User: How can a small helical binder grip a surface where exposed hydrophobic side chains lie beside acidic ones, covering the first without stranding the second? The target is a polymerase nucleotidyl transferase domain-containing protein from Spirochaetota.

Target: MDAFEKIRYNGIKIDKETITVIARKYGIKELSVFGSSIRDDFNENSDIDFLVVFDSSKEISLFDLLEIEQYFEDKLGRRVDLVEADGLVNPIRKKEILNTKMVLYVA

Starting minibinder: NRVIERQLRQLERFVREVERRLDRGELSGRELREEEDLLRRLIRFLERRIRDDDDFSPRELANFQRALDEAQRLVEEIFARNQ

Advisor: It needs nonpolar cover for target Leu62, Phe63, Leu65 and Leu66, and polar partners for nearby Glu69 and Asp81. Every structure and outcome here is a computed prediction, not a laboratory measurement. Each design is built on the best design so far and compared with it.

User: What does Q7L+D55M do? Binder Gln7, in the first helix, touches target Leu62, and binder Asp55, in a loop, lies against target Val89 and Asn90.

Advisor: The predicted effect is positive, and both replacements carry forward. Leu7 reaches target Leu65 as well as Leu62, while Met55 keeps the same neighbours. Both probably give better nonpolar cover, though their contributions cannot be separated.

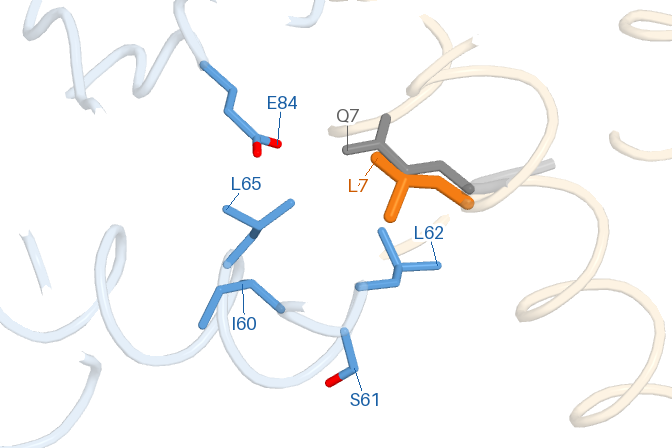
Q7L near target Leu62 and Leu65, with the old side chain gray, the new one orange and target residues blue. These views use one predicted model apiece and draw its polar contacts as dashes; the discussion ignores those that don't recur across predictions.

User: And F45Y? Binder Phe45, in the second helix, rests on target Leu62, Leu65, Leu66 and Glu69.

Advisor: Predicted binding is stronger, so Tyr45 stays. It keeps those contacts and hydrogen-bonds to the target's Leu82 backbone, a bond that binder Arg49 loses. The hydroxyl plausibly anchors a ring that is already well packed.

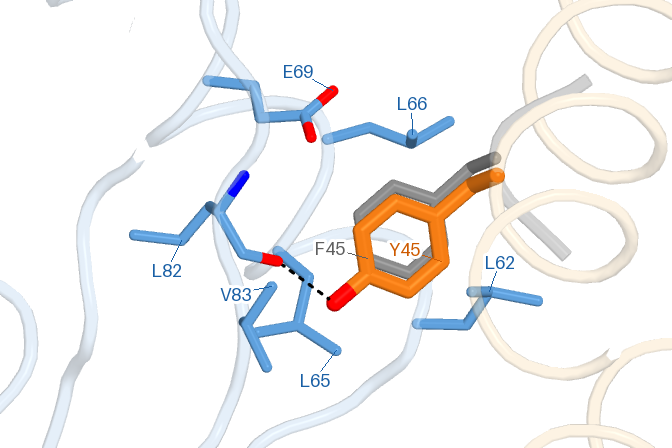
F45Y among target Leu62, Leu65, Leu66, Glu69 and Leu82.

User: What about Q10F+R48K? Binder Gln10 touches target Ser61 and hydrogen-bonds to the Leu62 backbone; binder Arg48 forms salt bridges with target Glu69 and Asp81.

Advisor: This is expected to be a much weaker binder. Phe10 contacts target Ser61, Leu62 and Phe63 but cannot make the hydrogen bond, and Lys48 pairs only with Asp81. Either polar loss could matter.

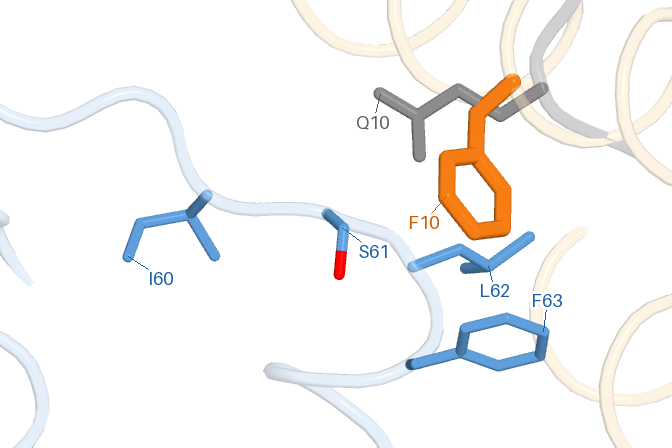
Q10F beside target Ser61, Leu62 and Phe63.

User: In L46K+M55I, binder Leu46 starts against target Leu62, and binder Met55 against target Asn90 and Pro91. What happens?

Advisor: The pair is predicted to be severely damaging. No reliable bound arrangement emerges, so new contacts are unknown. Burying lysine's charge against a leucine could be costly, but branched Ile55 may also fit poorly.

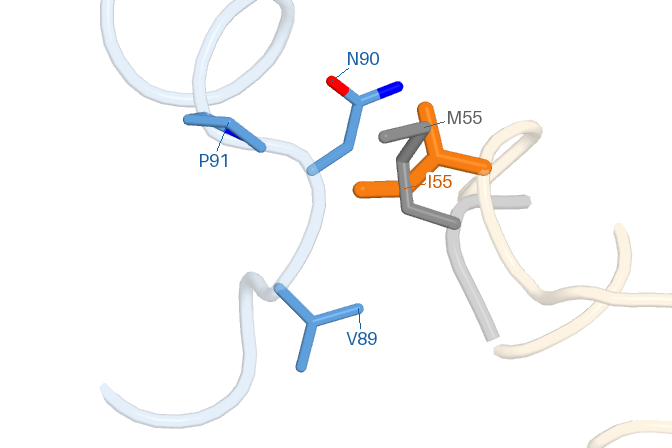
M55I near target Val89, Asn90 and Pro91.

User: How does Y45H+D53G fare? Binder Tyr45 covers the target's leucines and bonds to its Leu82 backbone; binder Asp53 hydrogen-bonds to the backbone of target Val89 and Asn90.

Advisor: The predicted effect is strongly negative. His45 touches target Leu66 and hydrogen-bonds to Glu69, but leaves Leu62, Leu65 and Leu82. Gly53 makes no lasting contact. Two likely anchors are disrupted together.

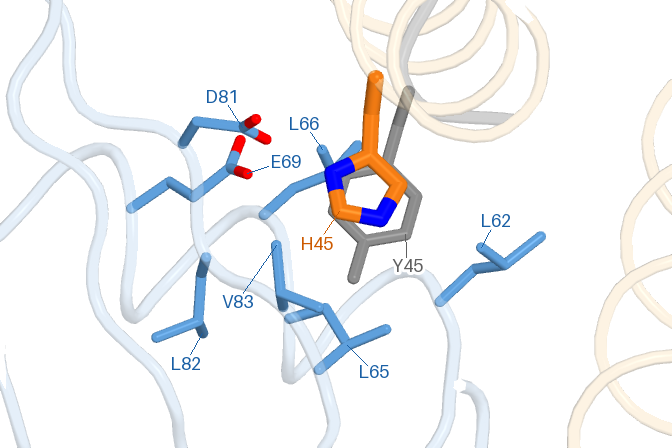
Y45H with target Leu62, Leu65, Leu66, Glu69 and Leu82.

User: And R2W+Y45R? Binder Arg2 has no stable target partner, while Tyr45 sits on the target's leucines and Glu69.

Advisor: Predicted binding is far weaker. Trp2 finds no partner either. Arg45 forms a salt bridge with target Glu69 and keeps the Leu82 bond, but its lost leucine packing probably outweighs that gain.

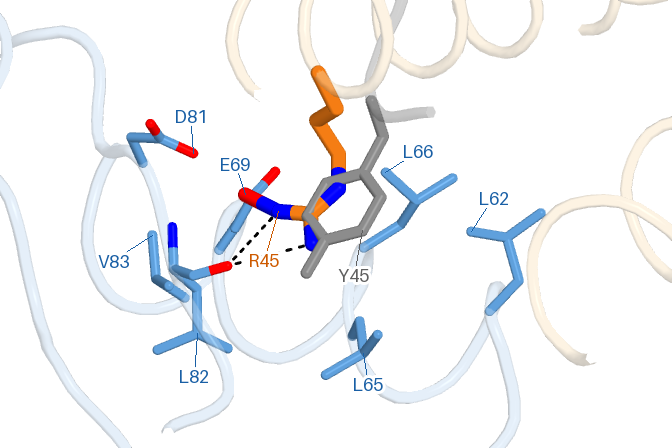
Y45R near target Leu62, Leu66, Glu69 and Leu82.

User: What of L38I+L42I, in the second helix? Binder Leu38 touches target Phe63, and binder Leu42 touches target Leu62, Phe63 and Leu66.

Advisor: These are predicted to be tolerated, without gain, so neither is kept. Ile38 still meets Phe63, while Ile42 meets only Leu62. The broader reach of binder Leu42 seems dispensable.

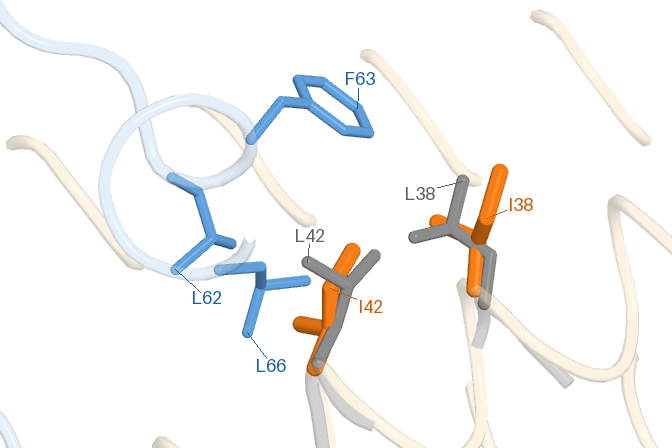
L38I and L42I facing target Leu62, Phe63 and Leu66.

User: What does Y45R do alone, replacing the binder ring that lies across the target's leucines?

Advisor: It is predicted to be very harmful. Arg45 touches target Leu65, pairs with Glu69 and bonds to Leu82, yet both it and binder Leu46 lose target Leu62. Polar bonds apparently cannot substitute for the ring's packing.

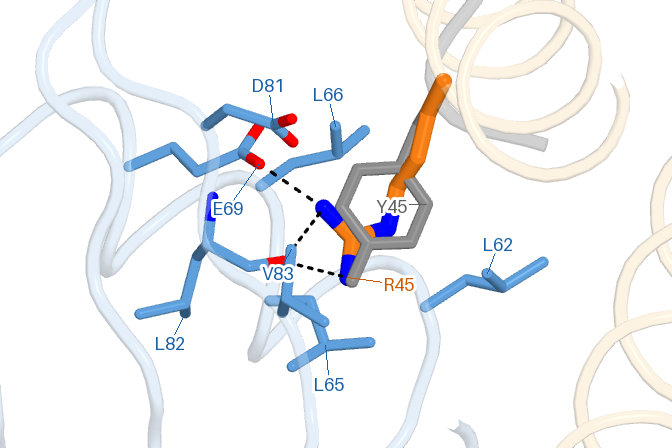
Y45R beside target Leu62, Leu65, Glu69 and Leu82.

User: And R48K+D54E? Binder Arg48 bridges target Glu69 and Asp81; binder Asp54 hydrogen-bonds to target Asn90.

Advisor: The predicted effect is neutral, and the pair is set aside. Lys48 retains only Asp81, and Glu54 loses Asn90. This suggests, without proving, that Q10F was the main problem in Q10F+R48K.

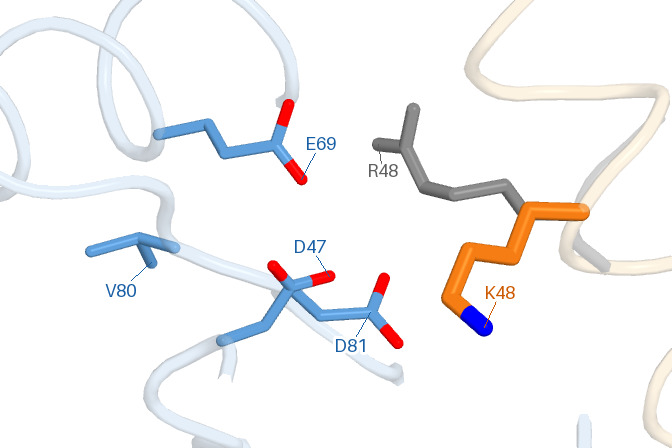
R48K near target Glu69 and Asp81.

User: What happens with Q10N+L42A? Binder Gln10 touches target Ser61 and bonds to the Leu62 backbone; binder Leu42 contacts target Leu62, Phe63 and Leu66.

Advisor: This is predicted to be advantageous and becomes the best design so far. Asn10 preserves the hydrogen bond and adds packing on Leu62, while Ala42 touches only Leu62. Shorter side chains may let the helices settle more snugly, though neither replacement is isolated.

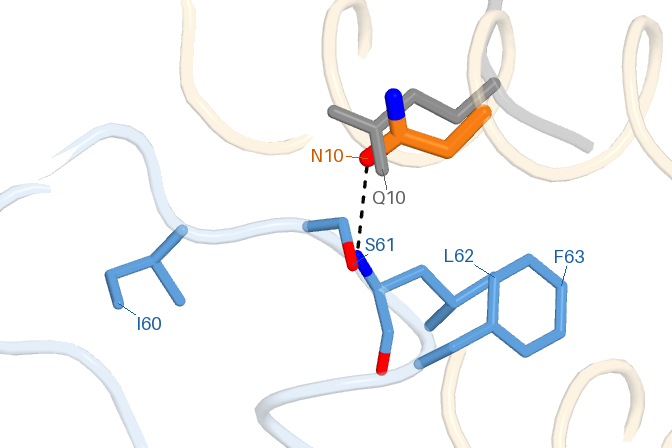
Q10N alongside target Ser61, Leu62 and Phe63.

User: How about E47N+N63R? Neither binder Glu47, in the second helix, nor binder Asn63, in the third, consistently touches the target.

Advisor: Predicted binding is about the same, so neither is adopted. The new side chains also stay off the interface, which probably explains it.

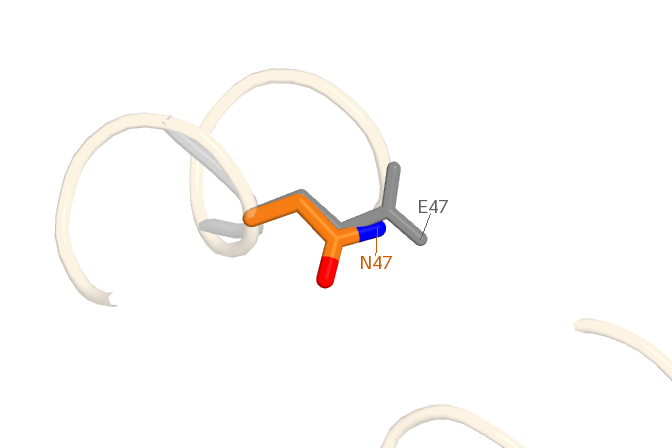
E47N, with no target residue close enough to draw.

User: And F56Y? In the best design so far, the binder's loop residue Phe56 has no firm target contact.

Advisor: It is predicted to be harmless but is not retained. Tyr56 only grazes target Val89, and its hydroxyl seems to lack a partner.

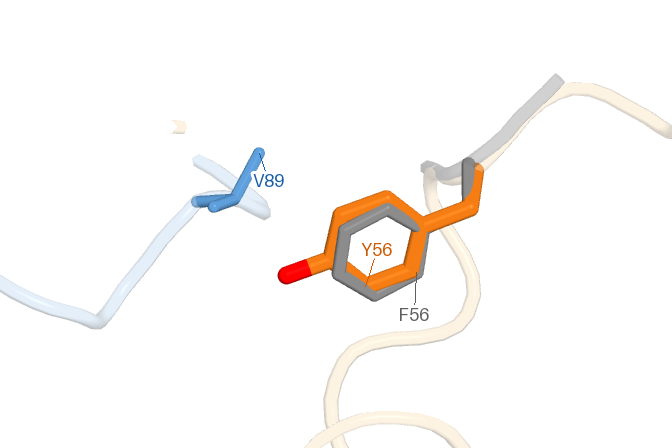
F56Y near target Val89.

User: What does R48F+D52S do? Binder Arg48 pairs with target Glu69 and Asp81, while binder Asp52 sits near the like-charged Asp81.

Advisor: The design is expected to be a weaker binder. Phe48 lies against Asp81, Ser52 brushes target Arg93, and binder Arg49 loses its Asp81 salt bridge. Covering an acid while removing its partners probably costs more than relieving the repulsion gains.

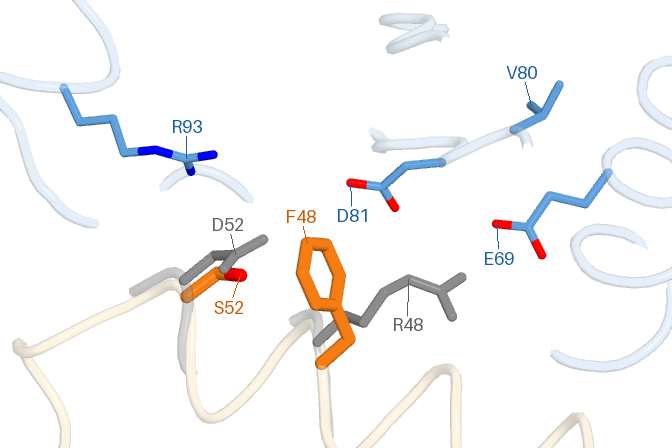
R48F and D52S with target Glu69, Asp81 and Arg93.

User: And V3K+R48N? Binder Val3 rests on target Asp86 and Gly87, and binder Arg48 holds its salt bridges.

Advisor: The predicted effect is negligible, so neither stays. Lys3 bonds to the target's Ile60 backbone and pairs with Glu84, which binder Arg6 gives up. Asn48 hardly reaches target Arg79 and Asp81. Gains and losses may cancel, or Arg48's bridges may be dispensable.

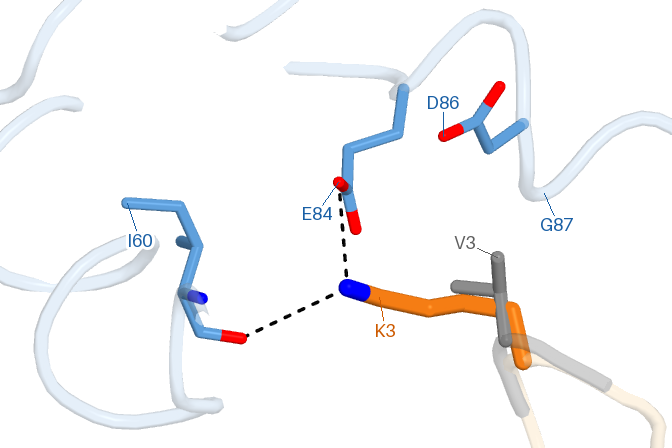
V3K beside target Ile60, Glu84, Asp86 and Gly87.

User: What about V3D+D54S? Binder Val3 touches target Asp86 and Gly87; binder Asp54 bonds to target Asn90.

Advisor: Both together are predicted to be tolerated, and neither carries forward. Asp3 keeps Gly87, and Ser54 just skims Asn90. These edge positions appear permissive.

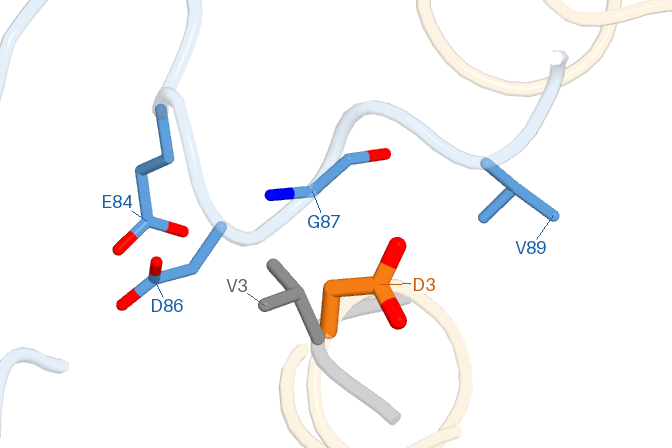
V3D near target Glu84, Asp86 and Gly87.

User: How does R41F fare? Binder Arg41 lies along target Leu66 and hydrogen-bonds to its backbone.

Advisor: Predicted binding is weaker. Phe41 still touches Leu66 but cannot donate that hydrogen bond, the likely cause.

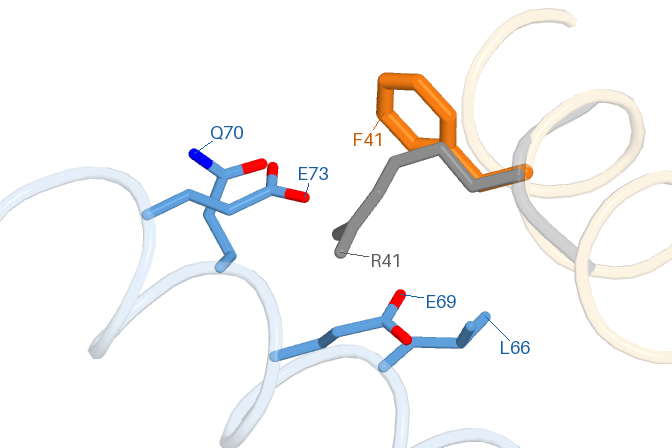
R41F with target Leu66, Glu69 and Gln70.

User: And A42I+R48Y? Binder Ala42 touches target Leu62, and binder Arg48 pairs with target Glu69 and Asp81.

Advisor: The predicted effect is sharply negative, and no dependable complex emerges. Ile42 was tolerated earlier, which casts suspicion on another ring beside the target's acids, although Ile42 might fit differently with binder Asn10 present.

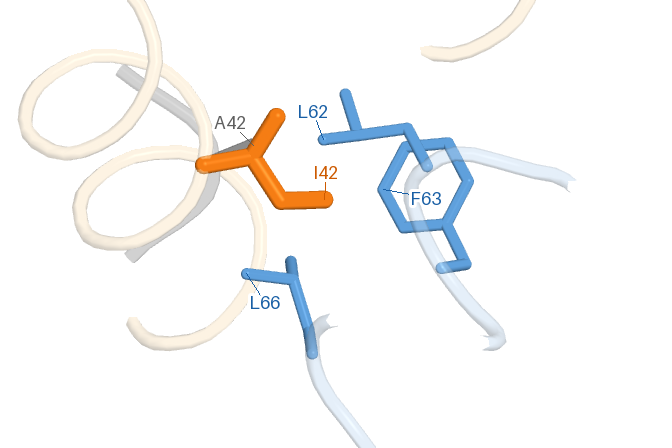
A42I laid onto the earlier design's pose, near target Leu62, Phe63 and Leu66.

User: Which design is best overall, and what does this target want?

Advisor: The best carries Q7L+Q10N+L42A+F45Y+D55M. It has a confidently modelled interface and is expected to be a much stronger binder than the start.

Best design: NRVIERLLRNLERFVREVERRLDRGELSGRELREEEDLLRRAIRYLERRIRDDDMFSPRELANFQRALDEAQRLVEEIFARNQ

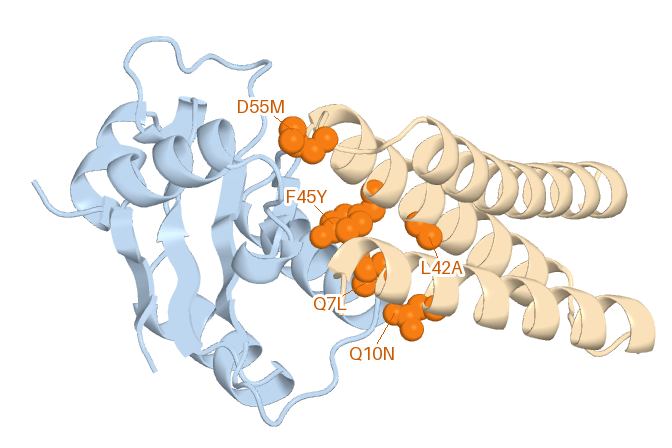
The whole final complex, with the target pale blue, the binder pale orange and side chains that differ from the start as orange spheres.

The predictions favor nonpolar cover for the target's hydrophobic patch, pinned by hydrogen bonds to its backbone. Binder Tyr45 does both, with the clearest evidence. Binder Leu7, Ala42 and Leu46 surround target Leu62, while binder Phe14 and Leu38 meet target Phe63, though Phe14 was never varied.

At the rim, they favor hydrogen-bond donors at binder positions 10 and 41, and a polar or positive side chain at 48, facing the target's acids. Binder Asp53 and Met55 hold the target loop around Val89 and Asn90, though neither was varied alone. Binder positions 3, 47, 54, 56 and 63 appear forgiving.

The predictions argue against arginine at binder position 45 and phenylalanine at 41. Less certainly, because the replacements came in pairs, they also disfavor histidine at 45, lysine at 46 and aromatic rings at 10 or 48.